Biochemist: The target is a DUF86 domain-containing protein from Actinomycetes: MSRTEPELLRTALLHLDFIDEYASMDLEQSVVVDAIALRLAGMIDALSGLPAPVLDDLFGEDWSAMRGLRNRIAHGYHLVAPEVLRITVIEELPDVREIIESRLRTS

The starting nanobody, numbered sequentially along its chain, is: QVQLQESGGGLVQAGGSLRLSCAASGNIDSIYDMGWYRQAPGKEREFVAAILRSGATAYADSVKGRFTISRDNAKNTVYLQMNSLKPEDTAVYYCASLDYDYWGQGTQVTVSS

Backbone model:
């Protein structure tokens, strides 16, 4: 069965929940940083299953930034600074979560 | 295709300041997250600073409090203000998109003791 919009959104939220759990751990530990990166990739992969018009409506220009992050994790991870992952989690993911939760409330 | 051009490097005495610029040209709609890396001879390229589309900034521990990254979106230019320079800051500084598809050619910064 094809995954539905609510199923994809809930999958993205599952990854965000793991990121929140891992962010409370010791971020000096490389295994914690790697787990966060994997969950970020998982969240973005789930969202990428949505139709392009839906992604544009939810995220606009921010969607291209998320795809860039996914690509860095897949193809340039040795260059991804833990400091950048940290500010992504702290400063940017709360807005992403709210967008997803809002979409689920209205669907 | 995006082109990145660094400028502002040079020779400076310890304790001095420099401001690096990174001008972006071409099809720049997809390069919102930008950063600076540096590479000293015989060492791996290392992260210095980043500025995200949101305006959020991050710095390597070795430069916190001394370096400031900023952006002028009207000029498509990212800046790195480097204060209180130390000999260990000597390196070639590279501007990059954080998807690592686009890198500048680098600008040399040399800090004499």
């Amino acid at each position: 069965m094809s995954r539905t919009e609510p199923e994809l959104l809930r999958t993205a939220l599952l990854h965000l929940d793991f990121i929140d759990e891992y962010a409370s751990m010791d971020l000096e530990q490389s295994v914690v940083v790697d787990a966060i990166a994997l969950r970020l990739a998982g969240m973005i992969d789930a969202l990428s299953g949505l139709p392009a018009p839906v992604l544009d409506d939810l995220f606009g220009e921010d969607w291209s930034a998320m795809r860039g992050l996914r690509n860095r994790i897949a193809h340039g991870y040795h260059l991804v600074a833990p400091e950048v992952l940290r500010i992504t989690v702290i400063e940017e993911l709360p807005d992403v979560r709210e967008i997803i939760e809002s979409r689920l409330r209205t669907s | 295709q995006v082109q990145l051009q660094e400028s502002g490097g040079g020779l400076v005495q310890a304790g001095g300041s420099l401001r690096l610029s990174c001008a972006a040209s071409g099809n720049i709609d997809s390069i919102y997250d930008m950063g600076w890396y540096r590479q000293a001879p015989g060492k791996e390229r290392e992260f210095v600073a980043a500025i995200l589309r949101s305006g959020a900034t991050a710095y390597a521990d070795s430069v916190k409090g001394r370096f400031t990254i900023s952006r002028d979106n009207a000029k498509n230019t990212v800046y790195l203000q480097m204060n209180s320079l130390k000999p260990e800051d000597t390196a070639v500084y590279y501007c990059a998109s954080l998807d690592y598809d686009y890198w500048g050619q680098g600008t040399q910064v040399t800090v004499s003791s």

All structures and binding changes here are computational predictions, not measurements.

What does A50F do in the binder's CDR2?

Structural biologist: It is predicted to be harmful. Alanine only grazes the target's V84, whereas phenylalanine rests against it, and binder L98 gains contact with target L69. Added contact doesn't explain the loss, though the ring may be too bulky here. The starting design remains the parent sequence.

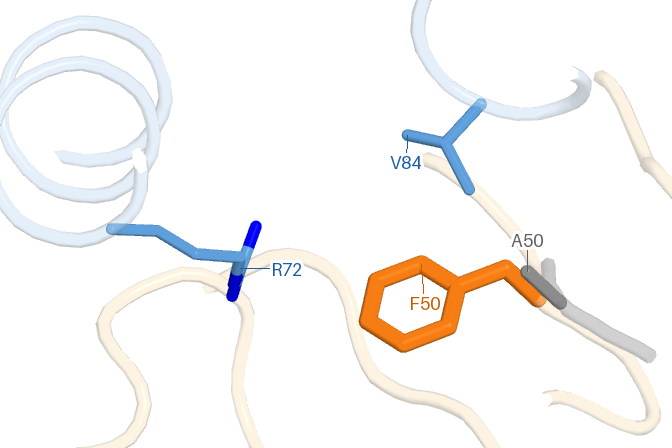
A50F near target R72 and V84, with the old side chain gray, the new one orange and target residues blue. These views use one predicted model apiece and draw its polar contacts as dashes; the text counts only contacts that most of the models share.

Biochemist: What about D33E/L52V, in CDR1 and CDR2?

Structural biologist: The pair is predicted to be very harmful, and the variant cannot be placed reliably. In the parent sequence, D33 skims target R72, while L52 lies against target I87 and E92. Valine may fall short of that surface, but neither mutation can be blamed individually.

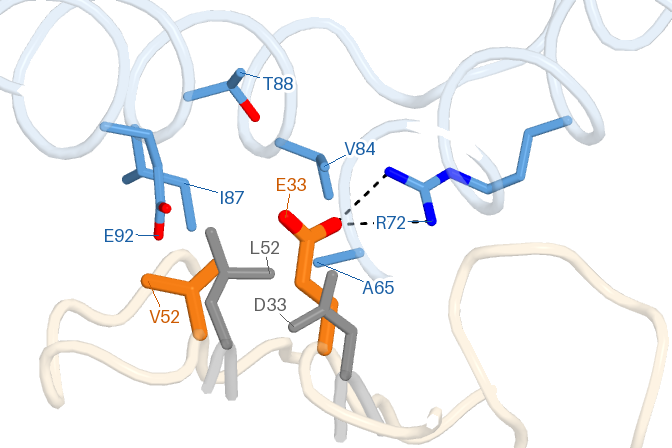
D33E/L52V with target residues including R72, I87 and E92.

Biochemist: And L98Y, in CDR3?

Structural biologist: That is predicted to be harmless, with no real gain, so leucine stays. The backbone hydrogen bond to target R72 survives, as it needs no particular side chain. Tyrosine trades leucine's packing against R72 for target V84, apparently an even exchange.

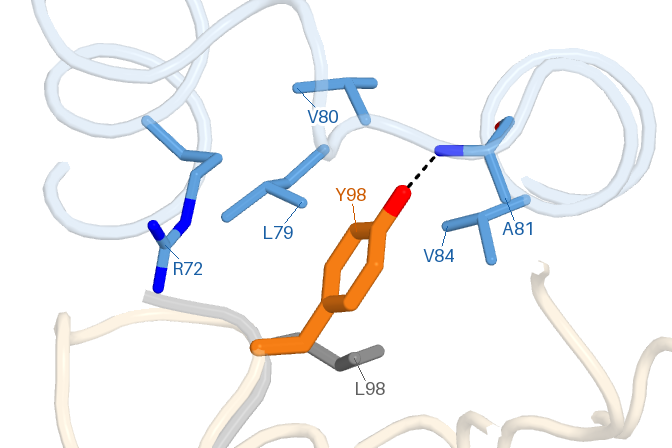
L98Y with target residues including R72 and V84.

Biochemist: How does A56R fare in CDR2?

Structural biologist: It is predicted to be harmful. Alanine sits against target E91, which might seem to invite a positive charge, yet the arginine variant has no dependable binding mode. Its long side chain may not fit.

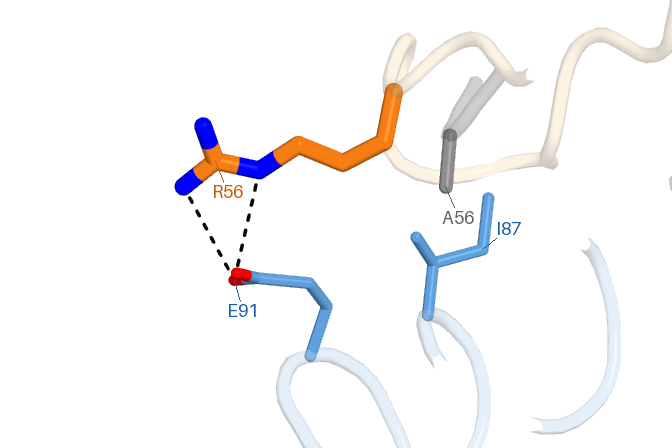
A56R beside target I87 and E91.

Biochemist: What happens with A58P, also in CDR2?

Structural biologist: The predicted effect is very harmful. Alanine nestles against target E83 and I87, and with proline the docking becomes uncertain. Proline restricts the backbone and removes its amide hydrogen, which could distort this close fit.

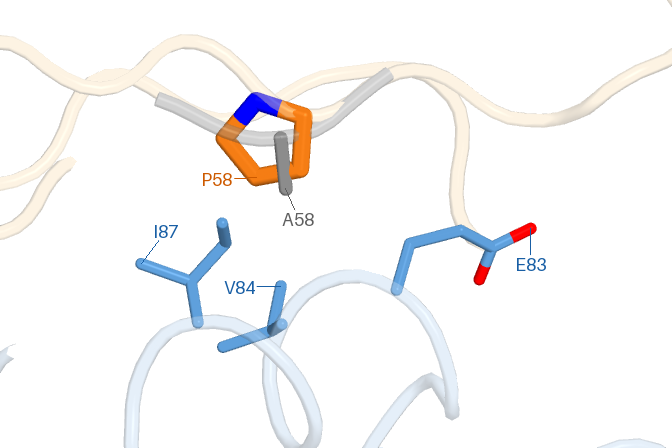
A58P near target E83, V84 and I87.

Biochemist: What about D99Y/Y100K in CDR3?

Structural biologist: Together they are predicted to be very helpful, and this variant becomes the parent sequence. D99 only brushed target G68, N71 and R72, but Y99 lies against G68 and L69. Glycine leaves a helix surface open, which plausibly suits a flat ring. K100 gives up tyrosine's packing against target R72 for a backbone hydrogen bond to it, and also bonds to target S64.

Elsewhere, binder D101 gains a salt bridge with target R72, while L98 loses its packing there. Binder Y32 replaces R53 in packing against target E61. This variant alone cannot apportion the credit.

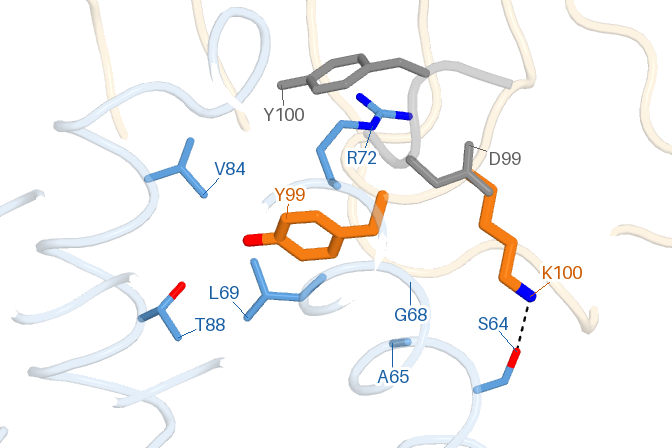
D99Y/Y100K with target residues including S64, G68, L69 and R72.

Biochemist: What does R53N do in CDR2?

Structural biologist: It is predicted to be harmful. Arginine forms salt bridges with target E61 and D62, whereas asparagine makes no lasting contact. This acidic patch seems to call for a long, positive side chain.

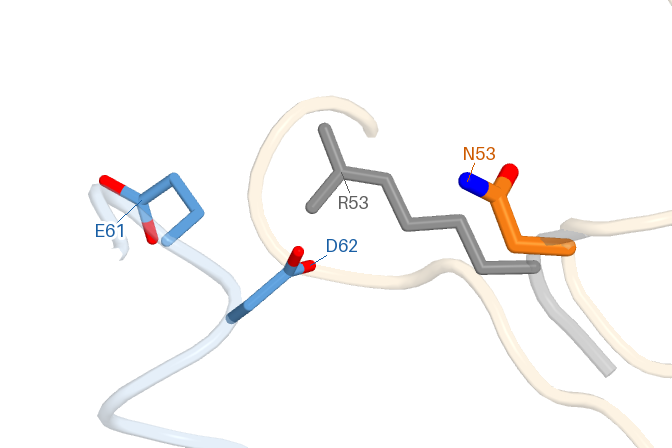
R53N near target E61 and D62.

Biochemist: And D29S, in CDR1?

Structural biologist: This mutation is predicted to be harmful. Neither aspartate nor serine touches the target consistently, so the contacts offer no explanation.

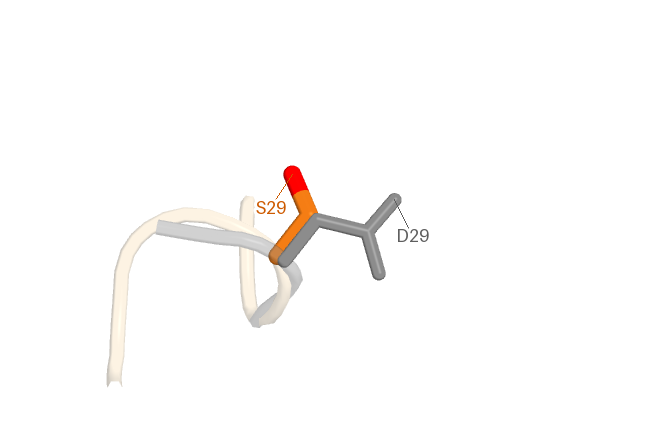
D29S, with no target residue close enough to draw.

Biochemist: How about S54T/K100S, in CDR2 and CDR3?

Structural biologist: The combination is predicted to be harmful. S54 hydrogen-bonds to target E92, while threonine merely brushes E91. S100 keeps the backbone bond to target R72 but loses lysine's bond to S64.

Binder L52 gains contact with target E91, and Y99 with V84 and T88. However, binder Y37 loses its bond to the backbone of target L79, R53 its salt bridge with E61, and L98 its contact with V84. The lost polar contacts may outweigh the gains, and either mutation could be responsible.

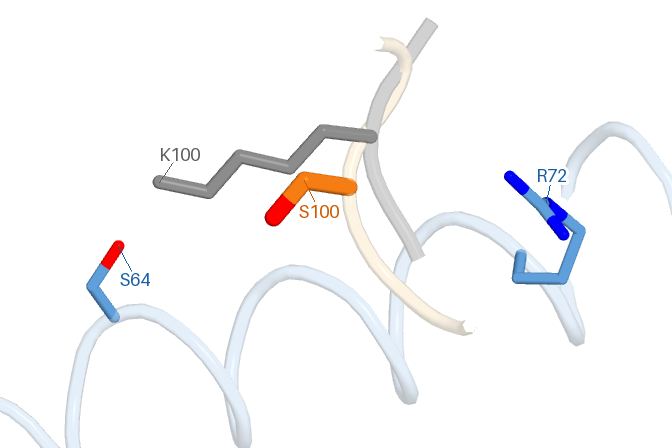
The K100S mutation of this pair, with target S64 and R72.

Biochemist: What about R53H/L98K, in the same loops?

Structural biologist: That is predicted to be very harmful, with no trustworthy placement on the target. Mostly neutral histidine is an unlikely substitute in arginine's salt bridges with target E61 and D62. Lysine puts a charge where leucine bonds through its backbone to target R72 and meets nonpolar V84. Both could contribute.

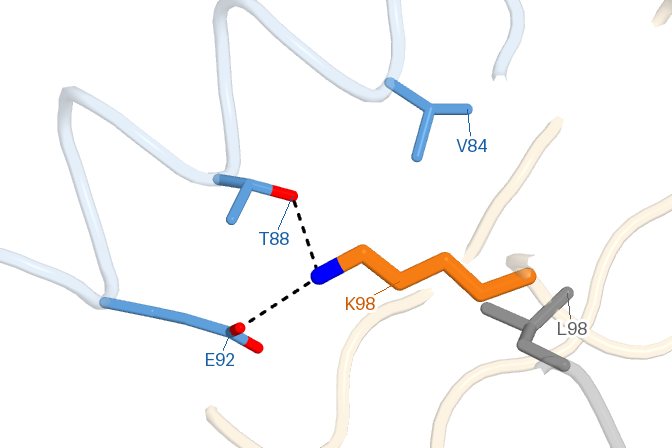
The L98K mutation of this pair, with target V84, T88 and E92.

Biochemist: And R53T by itself?

Structural biologist: It is predicted to be very harmful. Like asparagine, threonine loses the salt bridges to target E61 and D62 and finds no stable partner. Binder Y99 gains a hydrogen bond to target T88, which apparently cannot make up for the missing charge and reach.

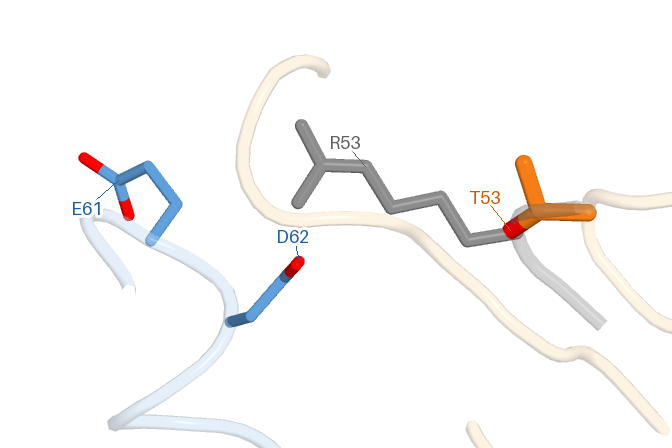
R53T near target E61 and D62.

Biochemist: What does A50N do in CDR2?

Structural biologist: The prediction is that it is very harmful. Asparagine presses on target V84, which alanine hardly reaches. Binder Y32 shifts from target E61 to E92, and binder D29 comes near the like-charged E61. Binder Y37 loses its bond to target L79, and L98 its contact with V84. Since phenylalanine also fares poorly, the position probably has little spare room.

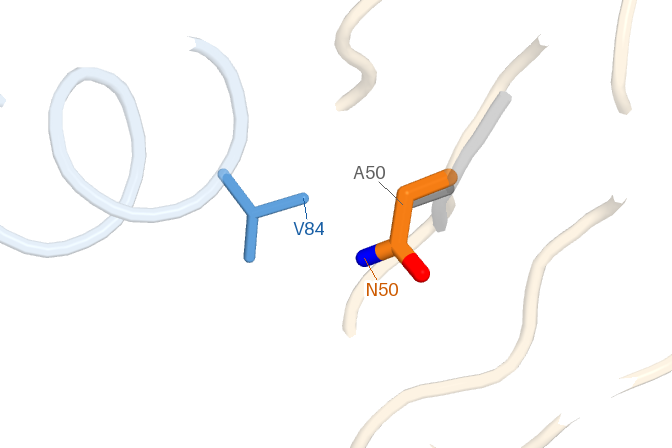
A50N beside target V84.

Biochemist: How does D29Y fare in CDR1?

Structural biologist: This one is predicted to be very harmful. Aspartate has no consistent contact, and tyrosine only skims target E61. Meanwhile, binder Y32 and R53 lose their interactions with E61, and L98 leaves target V84. The damage looks indirect.

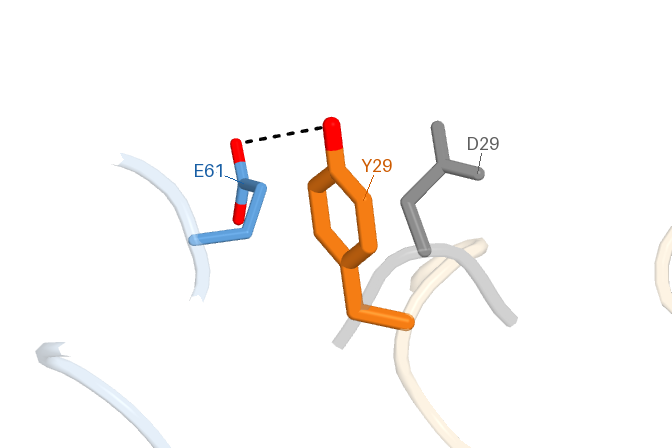
D29Y near target E61.

Biochemist: And D29F?

Structural biologist: It is predicted to be harmful, although phenylalanine, like aspartate, makes no persistent contact. Binder I31 gains contact with target E61, and Y99 with V84 and T88. However, Y32 and R53 lose their hold on target E61, and Y37 its bond to L79. Small and aromatic replacements both do worse, so aspartate may help shape CDR1, though the contacts cannot establish that.

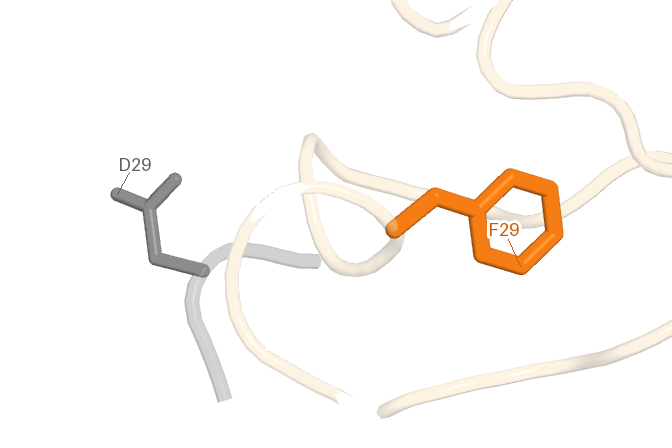
D29F, with the old binder laid onto the new pose and no target residue close enough to draw.

Biochemist: What about A58E in CDR2?

Structural biologist: It is predicted to be very harmful, and no reliable complex emerges. Glutamate would bring bulk and negative charge to where alanine meets the target's acidic E83 and nonpolar I87. Taken with proline, this suggests a snug site suited to alanine.

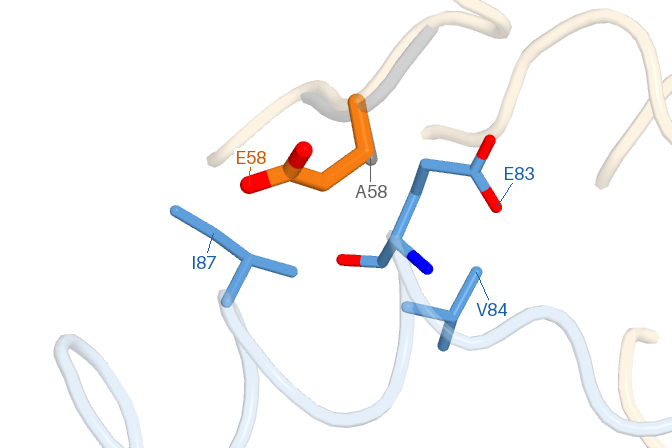
A58E near target E83, V84 and I87, with the variant laid onto the earlier design's pose.

Biochemist: And A56N, in the same loop?

Structural biologist: That is predicted to be helpful, so it joins the parent sequence. Asparagine keeps alanine's contact with target E91 and adds a hydrogen bond to E92. Binder R53 regains packing against target E61, while L52 loses contact with I87. A compact amide can apparently donate a bond to this acidic surface without the length of arginine.

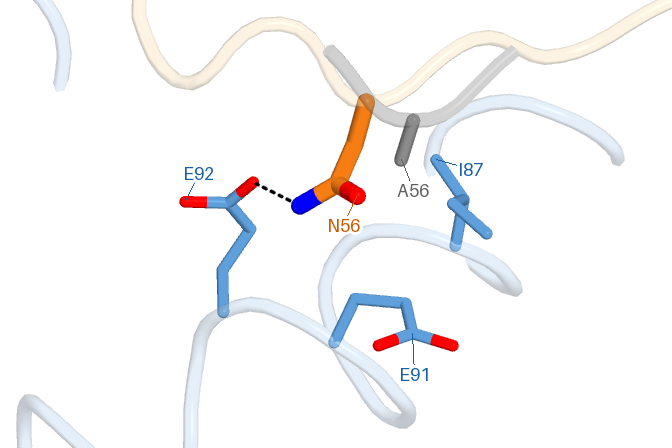
A56N with target I87, E91 and E92.

Biochemist: What does K100Y do in CDR3?

Structural biologist: Restoring tyrosine is predicted to be helpful, and it is carried forward. Like lysine, it hydrogen-bonds to target S64 and, through its own backbone, to R72. It also lies against target G68 and bonds to the backbone of S64 and G68, so both ring and hydroxyl seem useful. This suggests that D99Y drove the earlier paired gain, although that mutation never appears alone.

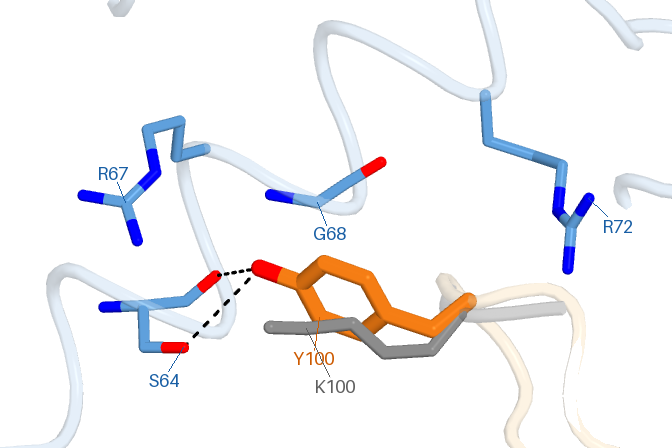
K100Y with target S64, R67, G68 and R72.

Biochemist: How about Y59R in CDR2?

Structural biologist: It is predicted to be harmless but no improvement, so tyrosine stays. Both side chains make only glancing contact with target E83, and arginine forms no salt bridge there.

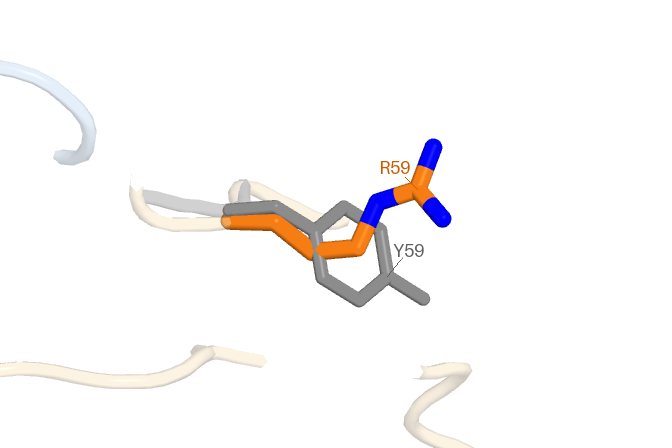
Y59R, with no target residue close enough to draw.

Biochemist: And S97L, in CDR3?

Structural biologist: The mutation is predicted to be very harmful. Serine lightly touches target R72, while leucine has no regular contact. Binder S30 gains a hydrogen bond to target E61, Y37 bonds to the backbone of L79, and Y99 meets R72, but L98 loses its backbone bond to R72. The larger side chain may push CDR3 out of position.

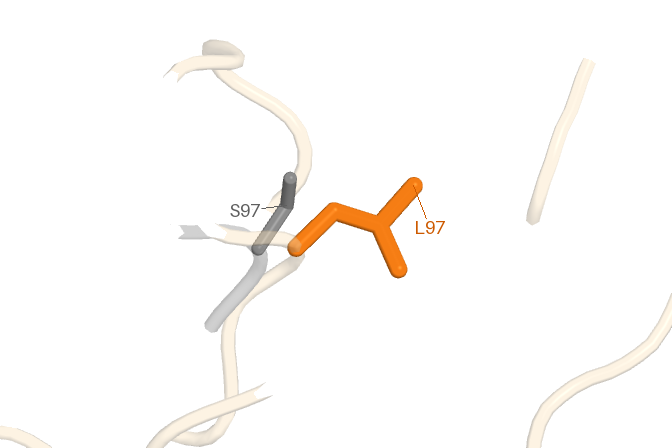
S97L, with no target residue close enough to draw.

Biochemist: Which design comes out best overall?

Structural biologist: The one carrying A56N/D99Y, with position 100 back at its original tyrosine. It is predicted to bind far better than the start, with a confidently modelled interface. Its sequence is: QVQLQESGGGLVQAGGSLRLSCAASGNIDSIYDMGWYRQAPGKEREFVAAILRSGNTAYADSVKGRFTISRDNAKNTVYLQMNSLKPEDTAVYYCASLYYDYWGQGTQVTVSS

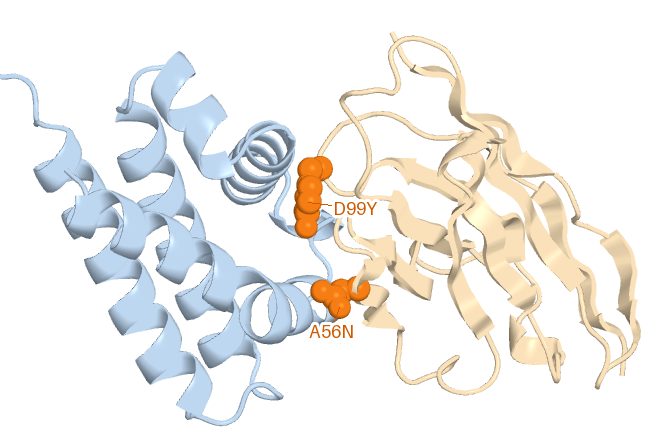
The final complex, with the target pale blue, the binder pale orange and the side chains changed by A56N/D99Y as orange spheres.

Biochemist: What does this target want from a binder?

Structural biologist: In CDR3, the predictions favor tyrosines at 99 and 100, covering the target helix around S64, A65, G68 and L69. Target R72 takes backbone hydrogen bonds from binder L98 and Y100, and a salt bridge from D101. Position 98 meets target V84 with leucine and tolerates tyrosine in the starting design.

In CDR2, they favor arginine at 53 for the target's acidic E61 and D62, and compact hydrogen-bond donors, S54 and N56, for target E92, with L52 alongside. The framework supplies hydrophobic contact, with F47 against target A81, E83 and V84, and W103 against L79.

They also favor keeping the binder's small A50, A58 and S97, and retaining D29 despite its lack of direct contact. The changes to avoid are extra bulk at those small positions, proline or negative charge at 58, arginine at 56 and loss of the positive charge at 53.